# Editing a minibinder against a Streptomyces UbiC-associated domain

Our starting design is a 92-residue minibinder that lays a helix across a sheet of its target, a UbiC transcription regulator-associated domain-containing protein from Streptomyces. Its third strand pairs with a target strand. All structures and outcomes here come from computation rather than experiment.

Target: MAAALGGPPGTRVVLWRSVLSRAGSPWAIREMYVPLGLVDLQAQHLLATDLVDASEVLDKAGLPETAYAHSTSARPTRGDEAELLKSPVALALSVRRVSYSGEQARSCEYVIIRADRVALAGSSGNVPNYGEPDAK

Starting design: GKRNYDVPARGIEIKEVDVDDRGNEILVDVSAEEEPRVSYPLKLLVVLKIIFHVLEDEEVDPDDVTAKIHINPFIEGGIHKFKVKIRIRKLN

Structure prediction before any mutation:
Amino acid sequence: MAAALGGPPGTRVVLWRSVLSRAGSPWAIREMYVPLGLVDLQAQHLLATDLVDASEVLDKAGLPETAYAHSTSARPTRGDEAELLKSPVALALSVRRVSYSGEQARSCEYVIIRADRVALAGSSGNVPNYGEPDAK
Amino acid sequence: GKRNYDVPARGIEIKEVDVDDRGNEILVDVSAEEEPRVSYPLKLLVVLKIIFHVLEDEEVDPDDVTAKIHINPFIEGGIHKFKVKIRIRKLN
């Protein structure tokens, strides 16, 4: 995780972790990592509350996003993920997004989703009948 | 029927929410723009928040449903855009 942010060995990060749930039904765990020292204490508090878009906080800190990379993988749940997700399956979709300002990685965010709650799909170009409301 | 929702996310608009008469399925159409100089990303966290927002407003128990998220990127007028179609379906 610190390596995903590209810092020297021993670079410290701040982690915010929450469970996206509704009515006692968790669907995902969100984890966000920011290198310590990129944001002052006020910005750190804003990031922790999730009341303000994290990108907006980082922009105001002088770190506008210029690039990002993301990946999605399916993997076994780790640590306490199965408990937090109340998942009957030991599988998760892990979506990682690393945001950059110039050459500085400014954040790394994971969304870890119960594999039995969400299917991801996509298309490009004119795919006949793709995405029609009646398609199953 | 069709409904409109406020979405607290920059550059993202829910175009339509369609709930079938039996409550077994909710279709959500979302459109979004990307900053012209930044390639289009999937902001899955925002989509998940949209799903929960719709489930709350429709009083649907999240334990009873799954979601399929379709993402279709395209370019219109030199601007990178994407359409997201979300199908929320009742289990069984």
């Amino acid at each position: 995780m610190a390596a995903a942010l590209g810092g020297p060995p021993g670079t410290r990060v701040v982690l915010w972790r929450s469970v996206l749930s509704r009515a006692g039904s968790p669907w995902a765990i969100r984890e966000m990592y920011v290198p310590l020292g990129l944001v002052d204490l006020q910005a750190q508090h804003l990031l922790a509350t999730d009341l303000v878009d994290a990108s907006e906080v980082l922009d105001k800190a002088g770190l506008p996003e210029t690039a990002y990379a993301h990946s999605t993988s399916a993997r076994p749940t780790r640590g306490d993920e199965a408990e937090l997700l109340k998942s009957p399956v030991a599988l998760a979709l892990s979506v990682r997004r690393v945001s950059y300002s110039g050459e500085q990685a400014r954040s790394c965010e994971y969304v870890i989703i119960r594999a039995d709650r969400v299917a991801l799909a996509g298309s490009s170009g004119n795919v006949p009948n793709y995405g029609e409301p009646d398609a199953k | 029927g069709k409904r409109n929702y406020d979405v607290p996310a920059r550059g993202i608009e829910i175009k339509e929410v369609d709930v079938d008469d039996r409550g077994n399925e909710i279709l959500v159409d979302v459109s979004a723009e990307e900053e012209p100089r930044v390639s289009y990303p999937l902001k899955l966290l925002v989509v998940l928040k949209i799903i929960f927002h719709v489930l709350e407003d429709e009083e649907v128990d999240p334990d009873d449903v799954t979601a399929k998220i379709h993402i279709n990127p395209f370019i219109e007028g030199g601007i990178h855009k994407f359409k997201v179609k979300i199908r929320i379906r009742k289990l069984n």

The binder's helix covers the target's Leu20, Trp27, Val95, Val111 and Ile113, while the paired strand runs along target residues Arg117 to Ser123. Each mutant is built from, and compared with, the current lead, initially this design.

## Arg10Leu + Leu55Thr + Glu56Asn + Lys68Arg

Are these edits bad news for binding? Yes, the prediction is worse, and no reliable pose emerges. Binder Arg10 and Glu56 form salt bridges with the target's Glu56 and Arg22, respectively. Neutral replacements cannot keep those pairs, a plausible cost, though no edit is tested alone.

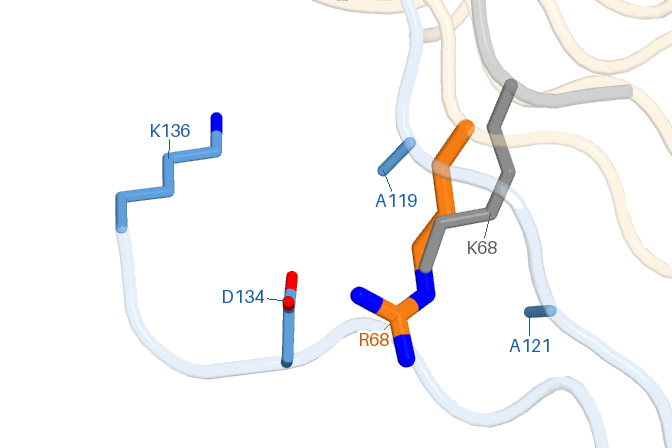
Lys68Arg near target Ala119 and Ala121, with the old side chain gray, the new one orange and target residues blue. Here and below, any dashes link polar atoms that lie close in one sampled model; some don't hold up in repeat predictions, and the text doesn't count them.

## Ile69Phe

Is Ile69Phe likely to reinforce the interaction? No, it is predicted to undermine it severely. Binder Ile69 nestles against the target's Val118 and Leu120 while its backbone pairs with Ala119 and Ala121. The mutant has no dependable placement, perhaps because a bulky ring pries the strands apart.

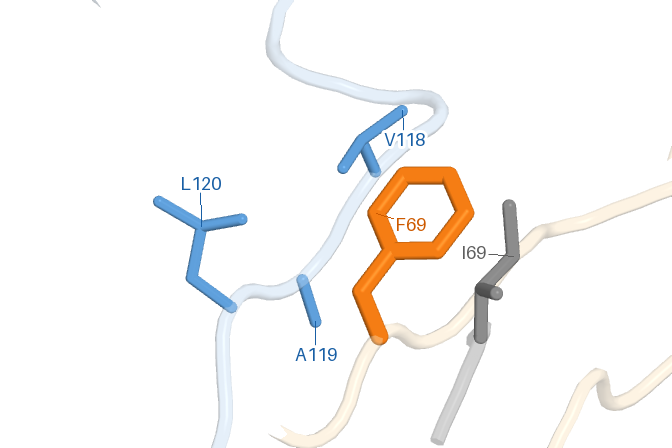
Ile69Phe beside target Val118, Ala119 and Leu120.

## Ser39Glu

Would Ser39Glu be a gain or a loss? Neither, as modelled. The binder's serine only grazes target Tyr68. Glutamate gains salt bridges to target Arg97 and Arg106 and a hydrogen bond to Ser55, but approaches the acidic Asp53 and Glu65. Binder Leu45 also leaves target Val111, so gains and costs may cancel.

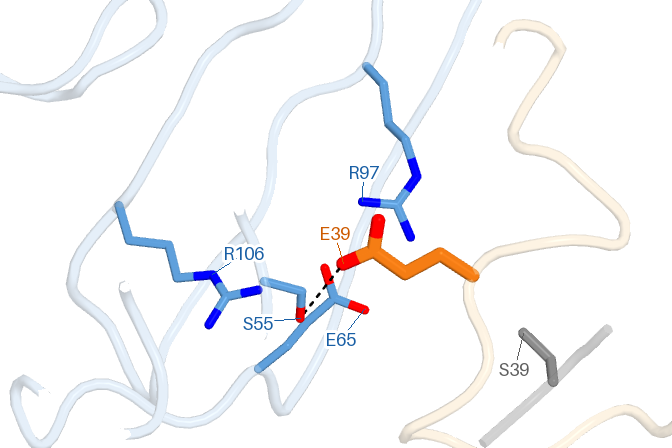
Ser39Glu among target Ser55, Glu65, Arg97 and Arg106, with the old binder overlaid on the new pose.

## Pro62His

We need a binder at least as good as the current lead, so does Pro62His clear that bar? No, it is predicted to fall short. Binder Pro62 rests against the target's Arg22 and Ser25. Histidine leaves the pose uncertain, suggesting that proline's compact, rigid ring helps seat this loop.

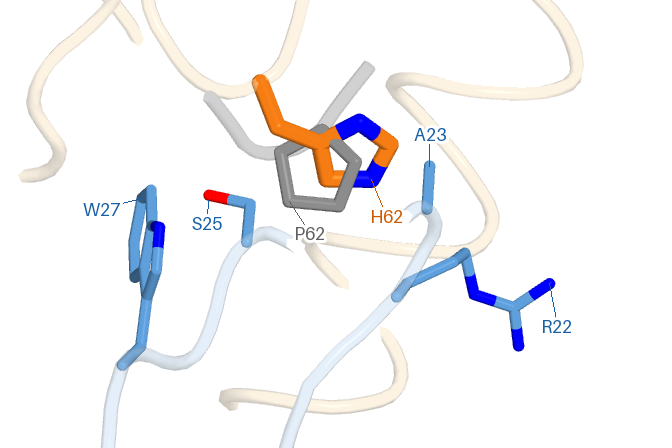
Pro62His near target Arg22, Ser25 and Trp27.

## Glu25Tyr + Leu55Met + Glu56Asn + Ile71Tyr

Is this set beneficial, detrimental or neutral? Strongly detrimental in the prediction, with no trustworthy pose. Binder Glu56 again gives up the charge that pairs with target Arg22. Tyrosine might also crowd the strand where binder Ile71 bonds to target Ala121 and Ser123, but we cannot apportion blame.

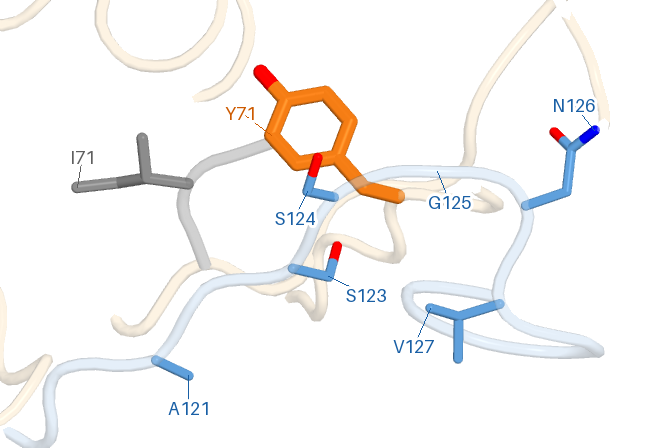
Ile71Tyr overlaid on the earlier pose, beside target Ala121 and Ser123 to Val127.

## Pro41Asn + Lys68Leu + Phe82Leu + Arg87Leu

Do these edits spell trouble for binding? Yes, the computed result is worse, and the placement is doubtful. Binder Pro41 and Lys68 touch target Tyr68 and Ala119, respectively, while Phe82 has no lasting contact. Leucine cannot supply binder Arg87's hydrogen bond to the target's Glu132 backbone, one possible cause.

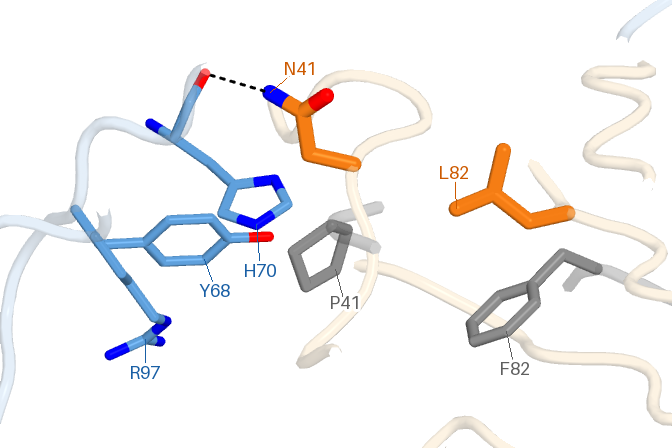
Pro41Asn + Phe82Leu, with target Tyr68, His70 and Arg97.

## Val38Thr + Leu44Val + Phe52Leu + Ala67Ser

Should we expect this combination to strengthen the interaction? No, it likely weakens it, and no convincing pose appears. Binder Leu44 covers target Val95 and Ile113, Phe52 spans target Leu20, Ser21, Arg22 and Trp27, and Ala67 also meets that tryptophan. Smaller or more polar replacements probably cover this largely hydrophobic surface less well.

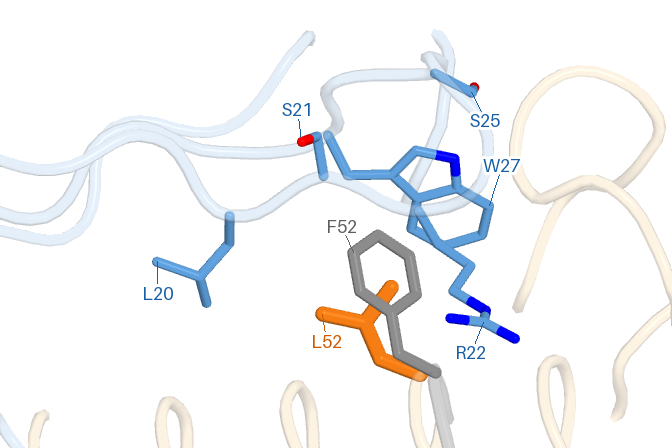
Phe52Leu overlaid on the earlier pose, near target Leu20, Arg22 and Trp27.

## Glu25Lys + Leu48Ile + Pro62Asp + His70Asn

Do these edits add up to a gain or a loss? A large predicted loss, without a reliable pose. The binder gives up Pro62 again, along with His70, which lies against and hydrogen-bonds to target Tyr130. Its Leu48, touching target Ile113, also changes shape. Any of these could contribute.

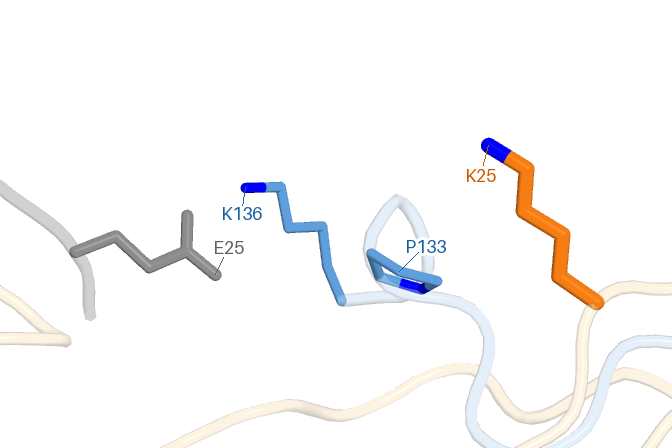
Glu25Lys overlaid on the earlier pose, near target Pro133 and Lys136.

## Thr66Pro + Lys68Leu + Lys83Arg + Arg87Leu

Does this mutant at least match the current lead? No, it is predicted to fall far short, and its position is unresolved. Binder Thr66 lies against target Arg117 within the paired strand. Proline lacks a backbone NH and may distort that strand, while binder Arg87's hydrogen-bonding side chain disappears again.

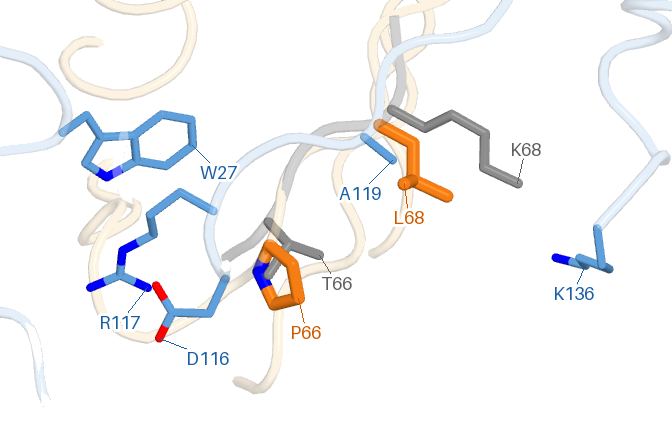
Thr66Pro + Lys68Leu overlaid on the earlier pose, near target Trp27, Arg117 and Ala119.

## Phe52Met

Which label fits Phe52Met: beneficial, detrimental or neutral? Detrimental, by prediction. Binder Phe52 fills the space among target Leu20, Arg22 and Trp27, whereas methionine yields no secure pose. Both are hydrophobic, so the broad, flat ring itself seems to matter.

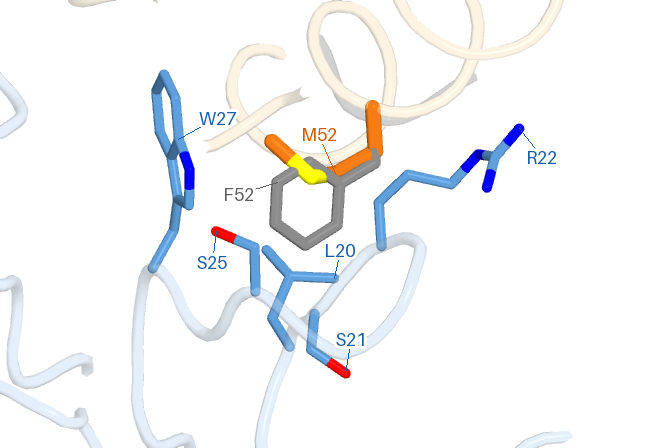
Phe52Met among target Leu20, Ser21, Arg22 and Trp27.

## Ser39Ala

Is Ser39Ala bad news for binding? No, the prediction is neither good nor bad. The faint contact with target Tyr68 disappears. Elsewhere, binder Lys43 reaches target Arg97 and binder Leu45 leaves target Val111. In this pose, the serine's hydroxyl appears dispensable.

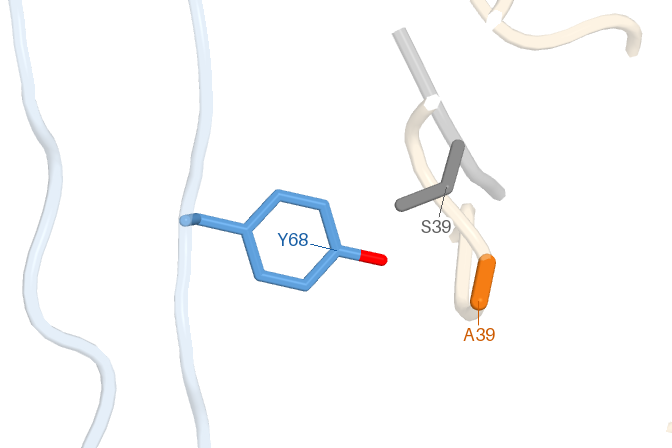
Ser39Ala near target Tyr68.

## Ser31Arg

Is Ser31Arg likely to reinforce the interaction? Yes, predicted binding improves, and this mutant becomes the current lead. Neither side chain touches the target steadily, so direct contacts do not explain the result.

The pose does shift. Binder Ser39 gains a backbone hydrogen bond to target Asp53 and contact with Arg97, and binder Arg10 settles against target Glu56. Meanwhile, binder Leu48 leaves target Ile113, and binder Ile71 and Asn72 lose hydrogen bonds to target Ala121 and Ser123.

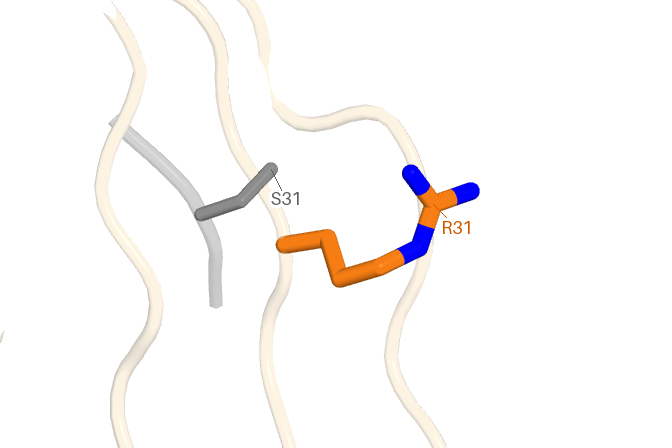
Ser31Arg, with no target residue close enough to draw.

## Glu35Ser + Pro41Asn + Val47Ala + Lys68Leu

Would this set be a gain or a loss? A large predicted gain, and all four edits join Ser31Arg in the current lead. Binder position 41 moves from target Arg97 to Val111, and Leu68 keeps target Ala119 but releases Ala121. Positions 35 and 47 make no steady target contact before or after.

Nearby, binder Arg10 gains backbone pairing with target Leu51 and contact with Val52. Binder Ser39 trades a hydrogen bond to target Glu109 for one to Asp53, and binder Lys49 leaves target Leu20. Better seating against the target's loop may explain the gain, but no single edit earns the credit. Pro41Asn and Lys68Leu both appeared in losing combinations, so context evidently matters.

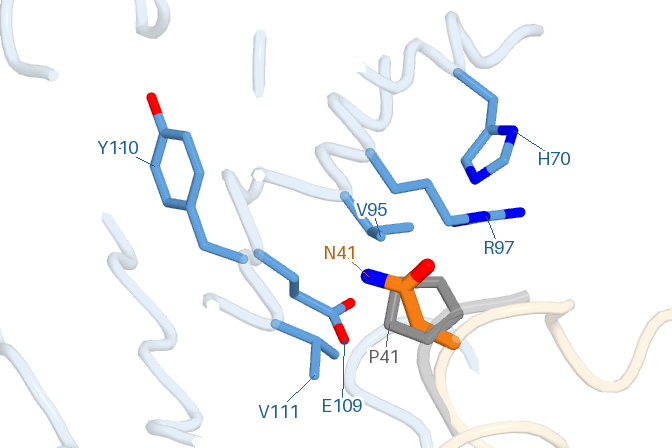
Pro41Asn near target Val95, Arg97, Glu109 and Val111.

## Ala67Met + His70Leu + Ile75His + Lys85Phe

Does this mutant meet the current lead's standard? No, it is predicted to fall far below. Binder Met67 adds contact with target Val118, but Leu70 loses histidine's hydrogen bonds to target Ser123, and both Leu70 and Phe85 lose hydrogen bonds to target Tyr130. Binder Ile51 and Pro62 also leave target Trp27 and Arg22, respectively. The added hydrophobic bulk apparently cannot repay these losses.

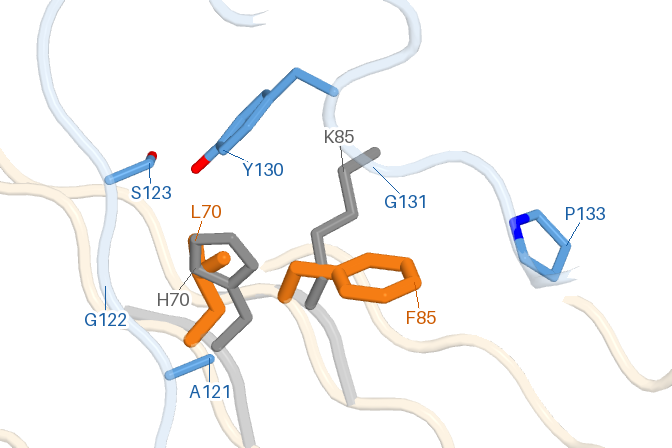
His70Leu + Lys85Phe near target Ala121, Ser123, Tyr130 and Gly131.

## Glu59Gly

Shall we call Glu59Gly beneficial, detrimental or neutral? Neutral, as computed, so the current lead stays. This binder loop position has no persistent target contact with either residue, which probably explains its tolerance.

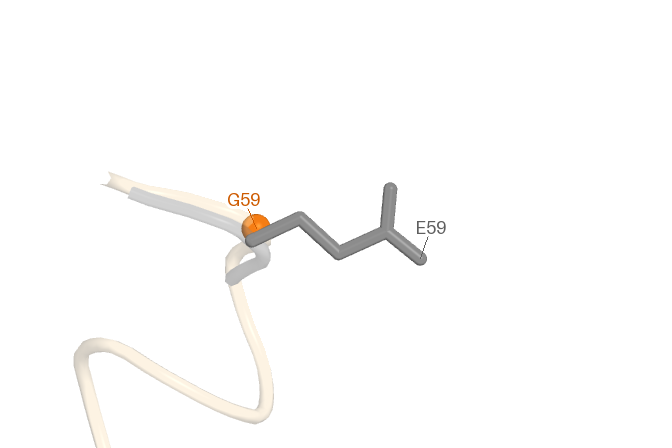
Glu59Gly, with no target residue within drawing range.

## Ser39Glu + Phe52Ile + Leu68Arg + Ile75Leu

Are these edits bad news for binding? Yes, the prediction is much worse, with no credible pose. The binder loses the Phe52 ring, whose replacement was costly on its own. Ser39Glu was neutral earlier, but that serine now hydrogen-bonds to target Asp53, which could repel a glutamate.

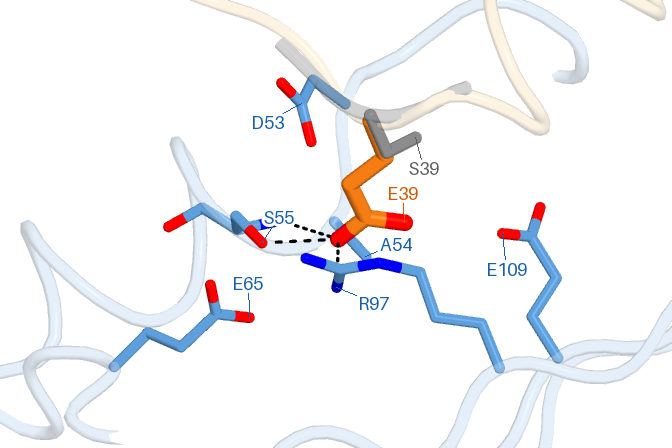
Ser39Glu near target Asp53, Glu65, Arg97 and Glu109.

## Leu48Tyr + Ile51Val + Val65Phe + Ile69Val

Is this combination likely to strengthen the interaction? No, it is expected to weaken it greatly, and no placement is dependable. Binder Leu48 touches target Leu20, Ile51 and Val65 meet target Trp27, and Ile69 meets target Val118 and Leu120. Enlarging two side chains and shrinking two may spoil a closely fitted core.

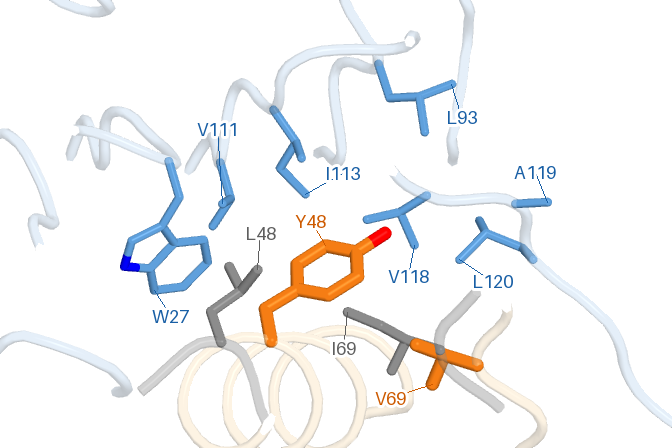
Ile69Val + Leu48Tyr near target Trp27, Val111, Ile113, Val118 and Leu120.

## What this target wants

The best design carries Ser31Arg + Glu35Ser + Pro41Asn + Val47Ala + Lys68Leu. Its interface is confidently modelled, and its predicted binding far exceeds the start's.

Final design: GKRNYDVPARGIEIKEVDVDDRGNEILVDVRAEESPRVSYNLKLLVALKIIFHVLEDEEVDPDDVTALIHINPFIEGGIHKFKVKIRIRKLN

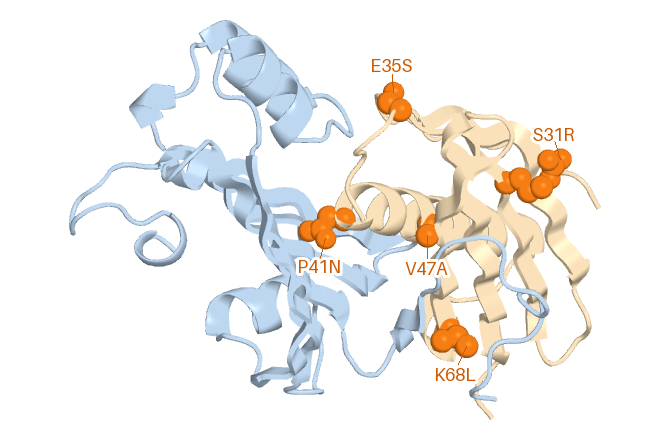
The whole final complex, with the target pale blue, the binder pale orange and changed side chains as orange spheres.

The predictions favor a closely fitted hydrophobic face. Single edits give the clearest support for an aromatic ring at binder position 52, beside target Leu20 and Trp27, proline at 62, and isoleucine at 69, against target Val118 and Leu120. Contacts and combined edits also suggest keeping the binder's aliphatic Leu44, Leu45, Leu48, Ile51 and Val65.

Around that core, the models favor unbroken strand pairing along target Arg117 to Gly125. They also favor polar partners: binder Arg10 for target Glu56, Ser39 for target Asp53, Asp63 for target Arg117, and His70 for target Ser123 and Tyr130.

They argue against proline at binder position 66, bulky rings at tightly fitted aliphatic positions, and trading hydrogen bonds for hydrophobic bulk. New salt bridges near like charges may bring no predicted benefit, while an edit away from the interface can still change how the binder sits.